# Reshaping a minibinder against a Levilactobacillus capsule protein

The surface this binder covers joins a helical stretch of the target to an exposed strand and its neighbouring loops. It offers backbone groups for strand pairing, a hydrophobic patch of leucine, methionine and phenylalanine, and several arginines. The target is a capsular polysaccharide biosynthesis protein from Levilactobacillus, possibly just one domain of it, and the binder is an 85-residue miniprotein. All structures and binding outcomes here are computer predictions, with rankings based on how a model rates the interface.

Target sequence: MEKQRRLLIEITKTLCGLPDSQGYLDGAPQPAVVTRLRQYQAAGYQVVLFTSRQMQTSDGNLERLNRYTARNTMKWLRRHQVPYDRLLFGKPWAGQGDYDIDDRVLHPGEFLQKTPAELLQLVAQRRQAVGAAW

Starting binder: MKTLREQILELVKKAKSQEEFKRLFREFLKEHGLPPPDNVKVVFEVTPDKTPEDLNAIIEMKYGDKQFKFYPNKGPQPNEPPFLR

This is the structural model for those sequences.
Amino acid sequence: MEKQRRLLIEITKTLCGLPDSQGYLDGAPQPAVVTRLRQYQAAGYQVVLFTSRQMQTSDGNLERLNRYTARNTMKWLRRHQVPYDRLLFGKPWAGQGDYDIDDRVLHPGEFLQKTPAELLQLVAQRRQAVGAAW
Amino acid sequence: MKTLREQILELVKKAKSQEEFKRLFREFLKEHGLPPPDNVKVVFEVTPDKTPEDLNAIIEMKYGDKQFKFYPNKGPQPNEPPFLR
């Protein structure tokens, strides 16, 4: 049985801008990204949204911070009718000088401008370049 | 008497940071004579049909080449380490 394919996508800097100083999401999402998410979901992908940012509270409890962040984030997602199947919290925030290294990581432009077939070709090309060196 | 699952859920609720969770979880495993993971982290999940009050913890652990997920908010799951099920 083929395993359901997943689209893992960061909310901040991909779907919308950075949250405010208090962690609230307060802008509309990028319409092209939302349209693409609907297309992938309709094509049978599980849409998994994630964010590494947490809202700040003075108490600092990990579960409470994530519950508060979830409340703000789910409210925003519902308001803007963003399609998703799962929402995850706890990915490390990528700060200045941080890089994600993986052959299956896509830039938002690649995701928006390329078909699934083109993305598969891009990944294959990246793996060939690295595999030749190993 | 509390189960291992219930005790682990309390660690998740107690932790103030990812780093503190990792420390508490490793201490818990040691206290119970259980093998320490090479890597561990906790992530939190919700689905659109739920509320933030239904947030689930997922503890991800690596032992050599094997990866496990433990769900302290749920009953036993197939992908959990056998010694925690």

The binder's first strand runs alongside the target's, with backbone hydrogen bonds from binder Phe44 to target Phe89 and from binder Val46 to target Leu87. The loop that follows lies against the target's helical stretch. Each mutant is compared with the reference, meaning the best design so far, and its swaps are carried forward only if it ranks higher.

## 1. Lys13→Tyr/Val43→Arg

Binder Lys13, in the first helix, makes a backbone hydrogen bond to target Asn61 and rests against Glu63. Binder Val43, in the first strand, only grazes target Phe89 and Gly90. With tyrosine and arginine in their places, the mutant ranks lower.

Tyr13 keeps the old contacts and Arg43 reaches target Leu88, so no lost contact explains the drop. Removing a positive charge near Glu63 may contribute.

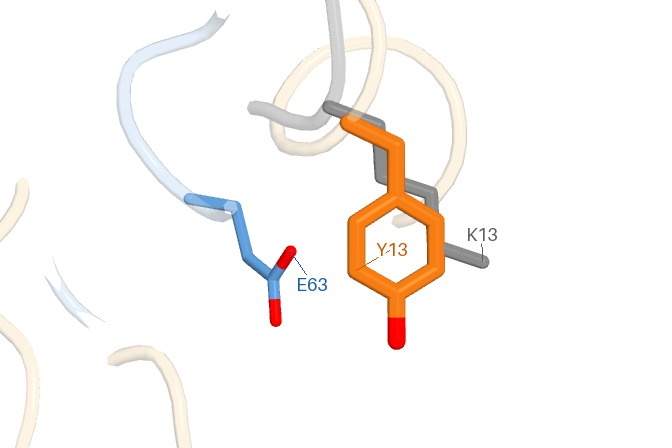
Lys13→Tyr beside target Glu63, with the old side chain in gray, the new one in orange and the target in blue. Throughout, dashed lines are the polar contacts of just the one model drawn; only those that persist from model to model count as bonds in the text.

## 2. Glu45→Arg

Binder Glu45, in the first strand, forms a salt bridge with target Arg86 and leans on Leu88. When arginine replaces it, predicted affinity falls sharply.

The model can no longer place the binder reliably. A likely reason is that the swap turns attraction to Arg86 into repulsion, right where the strands pair.

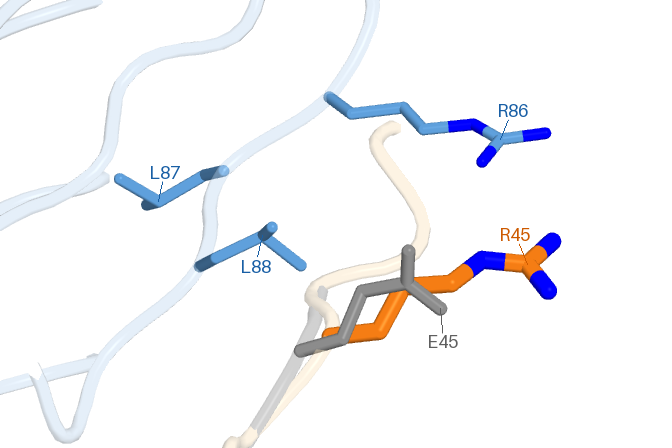
Glu45→Arg with target Arg86, Leu87 and Leu88.

## 3. Leu55→Gln

Leu55, in the binder's loop, sits against target Asn66, Arg67 and Phe89. Swapping it for glutamine leaves the ranking essentially unchanged, and the reference keeps leucine.

Gln55 loses Phe89 but stays against Asn66 and Arg67, hydrogen bonding to Asn66 and the backbone of target Glu63. Binder Val43 also picks up target Leu88. The new interactions appear to offset the lost hydrophobic contact.

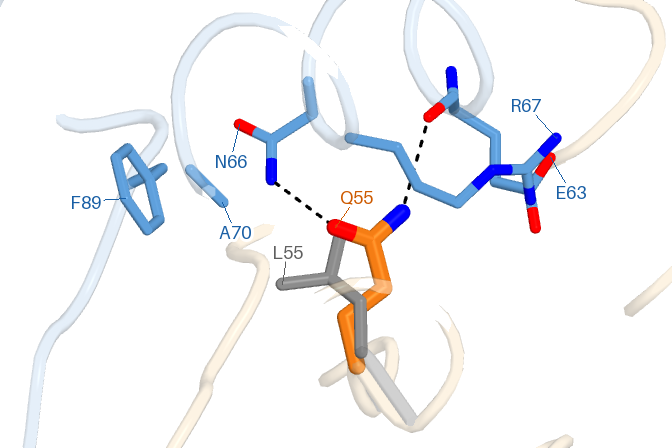
Leu55→Gln among target Glu63, Asn66, Arg67, Ala70 and Phe89.

## 4. Glu45→Pro

Proline now replaces binder Glu45, the partner of target Arg86 and neighbour of Leu88. This mutant ranks far lower.

No trustworthy bound arrangement emerges. Proline removes the negative charge and also tends to distort strands, since its backbone is constrained and lacks an amide hydrogen. Loss of the salt bridge is a plausible cause shared with mutant 2.

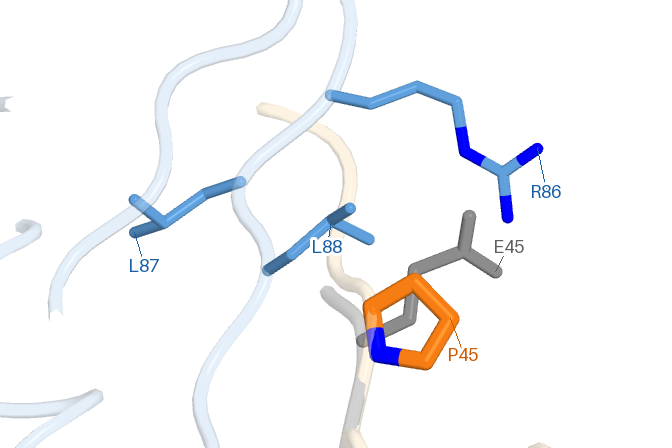
Glu45→Pro next to target Arg86, Leu87 and Leu88.

## 5. Val46→Phe/Lys50→Asn

Binder Val46 nestles against target Met74 and Leu87, while Lys50, in the binder's loop, brushes target Met74 and Arg78. Predicted affinity falls when they become phenylalanine and asparagine.

Phe46 keeps the backbone bond to Leu87 and meets target Ala70, Met74 and Phe89, while Asn50 hardly reaches Met74. Binder Leu55 trades target Asn66 and Phe89 for Glu63. The ring may be crowding that leucine, though either swap could carry the cost.

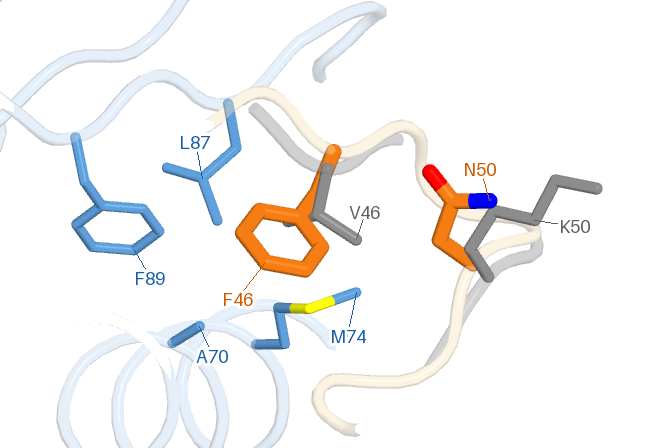
Val46→Phe/Lys50→Asn with target Ala70, Met74, Leu87 and Phe89.

## 6. Glu53→Val

Glu53, in the binder's loop, forms a salt bridge with target Arg71. Putting valine there brings a steep fall in predicted affinity.

The binder's placement becomes uncertain. Valine is short and uncharged and cannot pair with arginine, which suggests that the bridge helps hold this loop against the target helix.

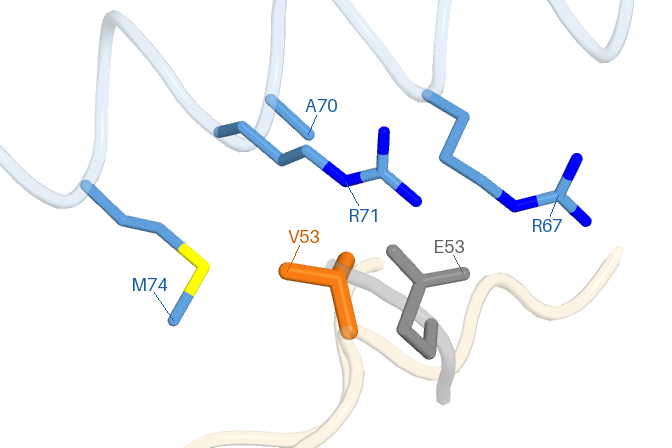
Glu53→Val facing target Arg67, Ala70, Arg71 and Met74.

## 7. Ala15→Leu/Val46→Phe

Binder Ala15, in a loop, shares a backbone hydrogen bond with target Leu62. It becomes leucine, while binder Val46, against target Met74 and Leu87, again becomes phenylalanine. The pair ranks lower than the reference.

Leu15 adds side-chain contact with Leu62, and Phe46 adds target Ala70 and Phe89. However, binder Phe44 and Leu55 both lose their packing against Phe89, and Leu55 again shifts from target Asn66 to Glu63. Seeing that shift twice supports the idea that the ring displaces its neighbours.

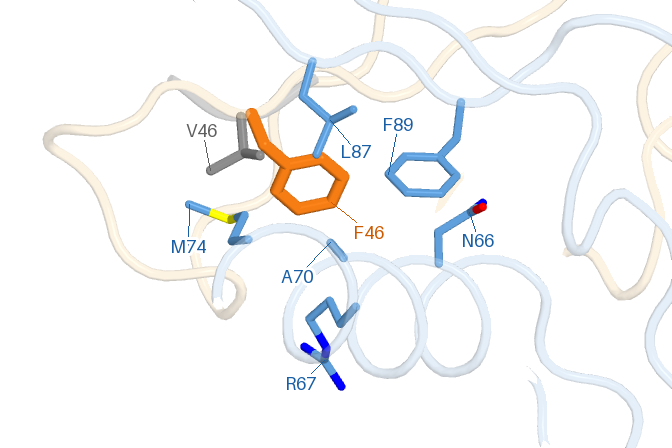
Val46→Phe among target Asn66, Arg67, Ala70, Met74, Leu87 and Phe89.

## 8. Lys50→Gly

Binder Lys50 has only glancing contact with target Met74 and Arg78. Trimmed to glycine, it gives a mutant that ranks lower.

Gly50 still skims Met74, and the contacts offer no clear explanation. Glycine may loosen the loop, or the lysine may help indirectly. Either way, the result cautions against blaming mutant 5 on phenylalanine alone.

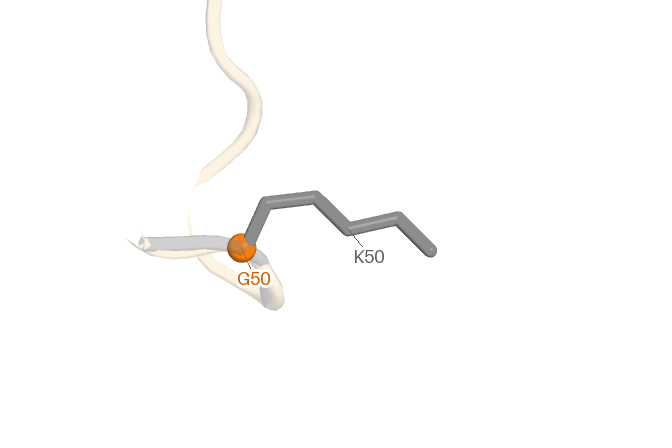
Lys50→Gly, with no target residue near enough to be drawn.

## 9. Glu53→Lys

This swap reverses the charge of binder Glu53, the salt-bridge partner of target Arg71. The design ranks far below the reference.

The model finds no dependable way to seat it. Lysine would be expected to repel Arg71, but neutral valine also causes a large drop, so losing the acid is the simplest explanation for both.

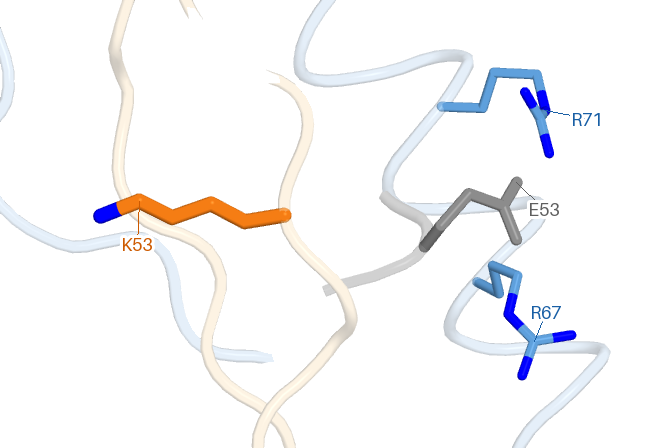
Glu53→Lys laid onto the earlier design's pose, near target Arg67 and Arg71.

## 10. Val46→Ala/Thr51→Val

Binder Val46, which contacts target Met74 and Leu87, shrinks to alanine. Binder Thr51, a loop residue that just reaches Met74, becomes valine. Predicted affinity falls.

Ala46 keeps valine's partners, and Val51 has no lasting contact. Elsewhere, binder Phe44 loses packing against target Glu63 and Phe89, and binder Pro48 leaves target Asp85. Gains such as a backbone bond from binder Lys16 to target Leu62 apparently fail to compensate. Alanine may underfill the patch, although its effect is not isolated.

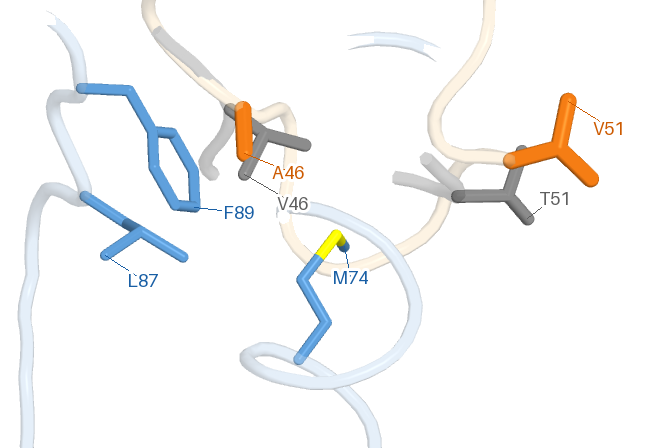
Val46→Ala/Thr51→Val with target Met74, Leu87 and Phe89.

## 11. Ala15→Val/Pro48→Gly

Both swaps lie in binder loops. Ala15, backbone-bonded to target Leu62, becomes valine, and Pro48, resting on target Tyr84 and Asp85, becomes glycine. The result ranks lower.

Val15 keeps its bond and adds packing against Leu62, while binder Lys13 gains a salt bridge to target Glu63. Gly48 exchanges proline's packing for a backbone hydrogen bond with Asp85. Losing the ring's surface and stiffness may outweigh these gains.

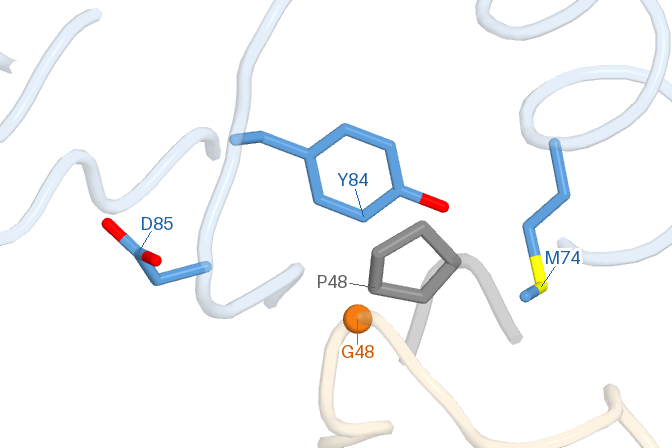
Pro48→Gly beside target Met74, Tyr84 and Asp85.

## 12. Lys41→Arg/Lys69→Glu

Neither Lys41, in the binder's first strand, nor Lys69, in its third, touches the target consistently. With arginine and glutamate there, predicted affinity rises, and this mutant becomes the reference.

Arg41 hydrogen bonds to the backbone of target Lys91 and lies against Lys91 and Trp93. Binder Glu60, Lys62 and Gln67 now meet Trp93 too. Arginine's flat, hydrogen-bonding tip plausibly extends the interface onto this target loop. Glu69 makes no stable contact, but an indirect contribution remains possible.

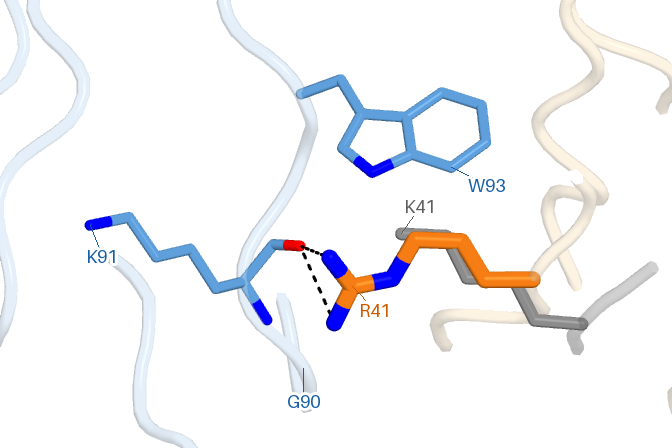
Lys41→Arg with target Gly90, Lys91 and Trp93.

## 13. Leu55→Phe/Ile58→Leu

Binder Leu55, against target Asn66, Arg67 and Phe89, becomes phenylalanine. Ile58, in the binder's second strand and marginally touching target Arg86 and Leu88, becomes leucine. The mutant ranks far lower than the new reference.

The binder shifts, leaving Phe55 against target Asn66 and Ala70 and Leu58 grazing Arg86. Hydrogen bonds from binder Lys13, Ala15 and Arg41 to target Asn61, Leu62 and Lys91, respectively, disappear. The ring may be too bulky, levering distant contacts apart.

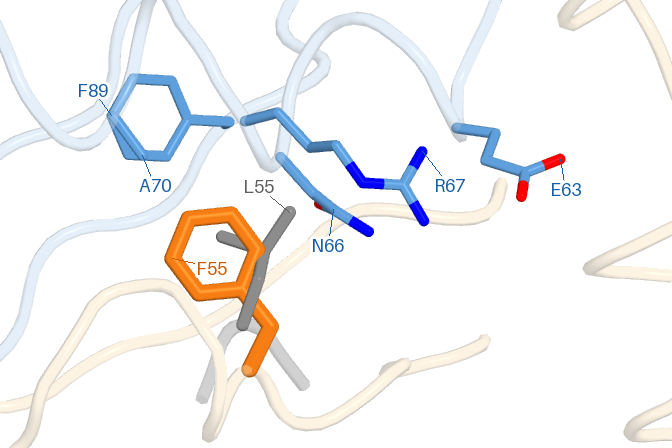
Leu55→Phe among target Glu63, Asn66, Arg67, Ala70 and Phe89.

## 14. Glu60→Leu

Glu60, in the binder's second strand, touches target Trp93 and hydrogen bonds to its backbone. The leucine mutant ranks higher and takes over as the reference.

Leu60 gives up the hydrogen bond but contacts both target Pro92 and Trp93. This single swap earns the credit, probably because a hydrophobic side chain suits those rings better than a carboxylate, which is costly to pull away from water.

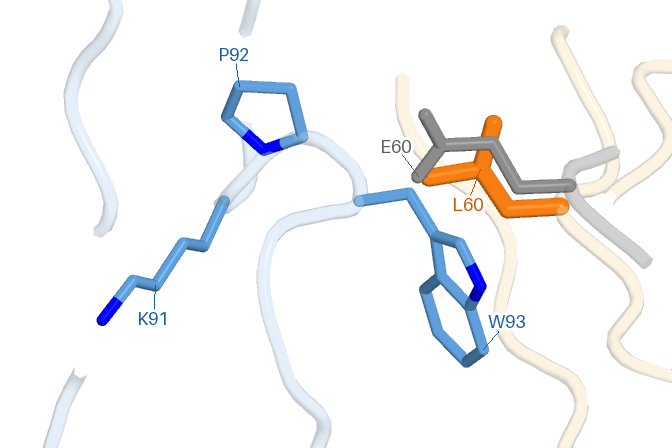
Glu60→Leu beside target Lys91, Pro92 and Trp93.

## 15. Arg41→Met/Phe44→Ile

Binder Arg41 bonds to the backbone of target Lys91 and rests on Trp93. Binder Phe44 lies against target Leu62, Glu63 and Asn66 while its backbone pairs with Phe89. Changing them to methionine and isoleucine makes predicted affinity fall steeply.

The modelled complex is too uncertain to read. Methionine cannot reproduce arginine's hydrogen bond, and isoleucine lacks phenylalanine's flat face, so either or both could be responsible.

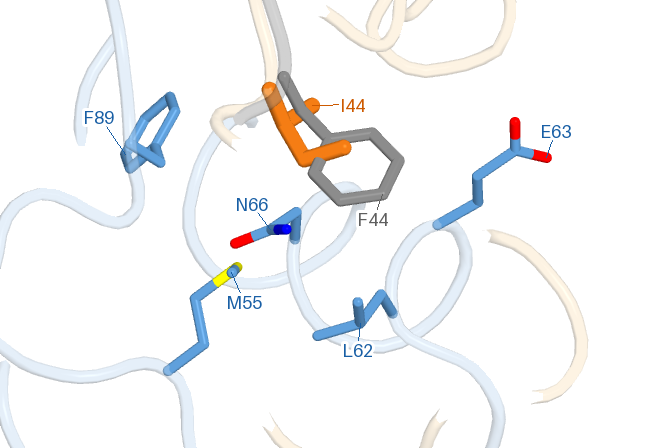
Phe44→Ile with target Met55, Leu62, Glu63, Asn66 and Phe89.

## 16. Leu55→Trp/Gln67→Val

Tryptophan replaces binder Leu55 beside target Asn66, Arg67 and Phe89. Valine replaces Gln67, which touches target Trp93 from the binder's third strand. This combination ranks far lower.

No convincing pose remains. Together with mutants 3 and 13, this suggests that position 55 tolerates polarity more readily than bulk, although both aromatic swaps come with a second change.

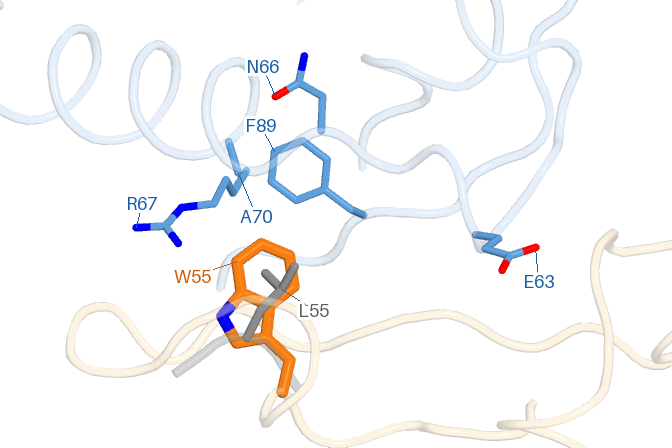
Leu55→Trp near target Glu63, Asn66, Arg67, Ala70 and Phe89.

## 17. Phe44→Asn

The ring of binder Phe44 covers target Leu62, Glu63 and Asn66. With the smaller, polar asparagine in its place, predicted affinity falls.

Asn44 preserves the backbone pairing with target Phe89 and adds a hydrogen bond to Asn66, but no longer reaches Leu62 or Glu63. The new bond seems insufficient to repay the lost packing.

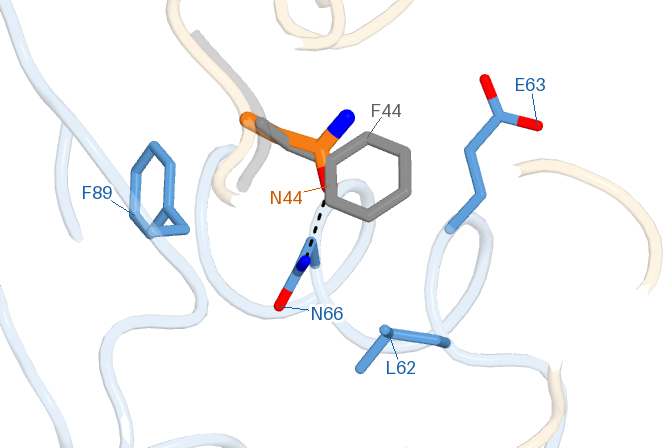
Phe44→Asn with target Leu62, Glu63, Asn66 and Phe89.

## 18. Asn39→Glu/Phe44→His

In the binder's first strand, Asn39 touches target Trp93, and Phe44 meets target Leu62, Glu63 and Asn66. They become glutamate and histidine. The mutant ranks higher, and both swaps join the reference.

His44 retains those contacts and the backbone pairing with target Phe89, and adds a hydrogen bond to Asn66. Glu39 stays on Trp93, while binder Gln67 leaves it. Histidine plausibly combines phenylalanine's coverage with asparagine's polarity, but Glu39 may share the credit.

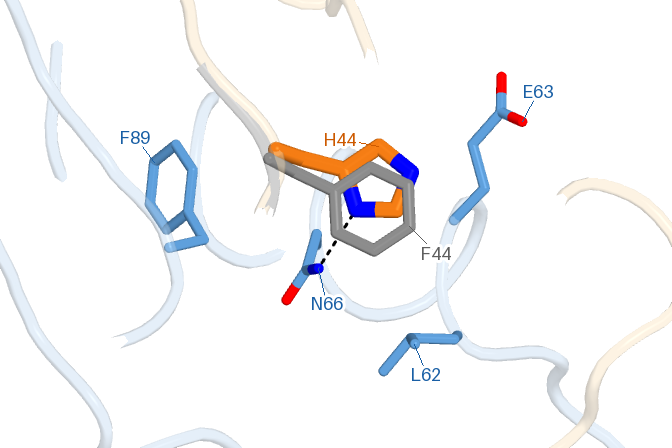
Phe44→His with target Leu62, Glu63, Asn66 and Phe89.

## The resulting design

Mutant 18 is the best design overall and ranks far higher than the start. It carries Asn39→Glu/Lys41→Arg/Phe44→His/Glu60→Leu/Lys69→Glu, and its interface is predicted with confidence.

Final binder: MKTLREQILELVKKAKSQEEFKRLFREFLKEHGLPPPDEVRVVHEVTPDKTPEDLNAIILMKYGDKQFEFYPNKGPQPNEPPFLR

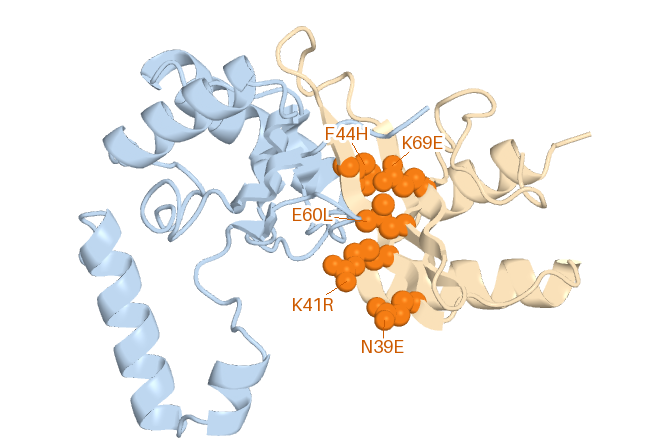
The whole final complex, with the target in pale blue, the binder in pale orange and side chains that differ from the start as orange spheres.

## What this target wants from a binder

The predictions favor a binder strand that pairs with target Leu87 and Phe89, supported by acidic side chains facing the target's arginines. Binder Glu45 meets target Arg86, and binder Glu53 meets target Arg71. Every replacement tried at either position sharply lowers predicted affinity.

Around that strand, fit appears to matter. Binder position 44 does best with a flat ring spanning target Leu62, Glu63 and Asn66, with histidine also offering a hydrogen bond. Position 46 seems suited to valine's size, and position 55 to a medium side chain such as leucine or glutamine. At the target loop from Lys91 to Trp93, the higher-ranking designs place arginine at binder position 41 to reach the backbone and hydrophobic leucine at 60 to cover the rings.

The predictions argue against removing either salt bridge or putting glycine at binder position 50. With less certainty, because the swaps come in pairs, they also disfavor aromatic bulk at 46 or 55, alanine at 46 and glycine in place of Pro48. Overall, they favor adding contacts at the interface's edge while preserving the strand pairing, charge pairs and packing at its centre.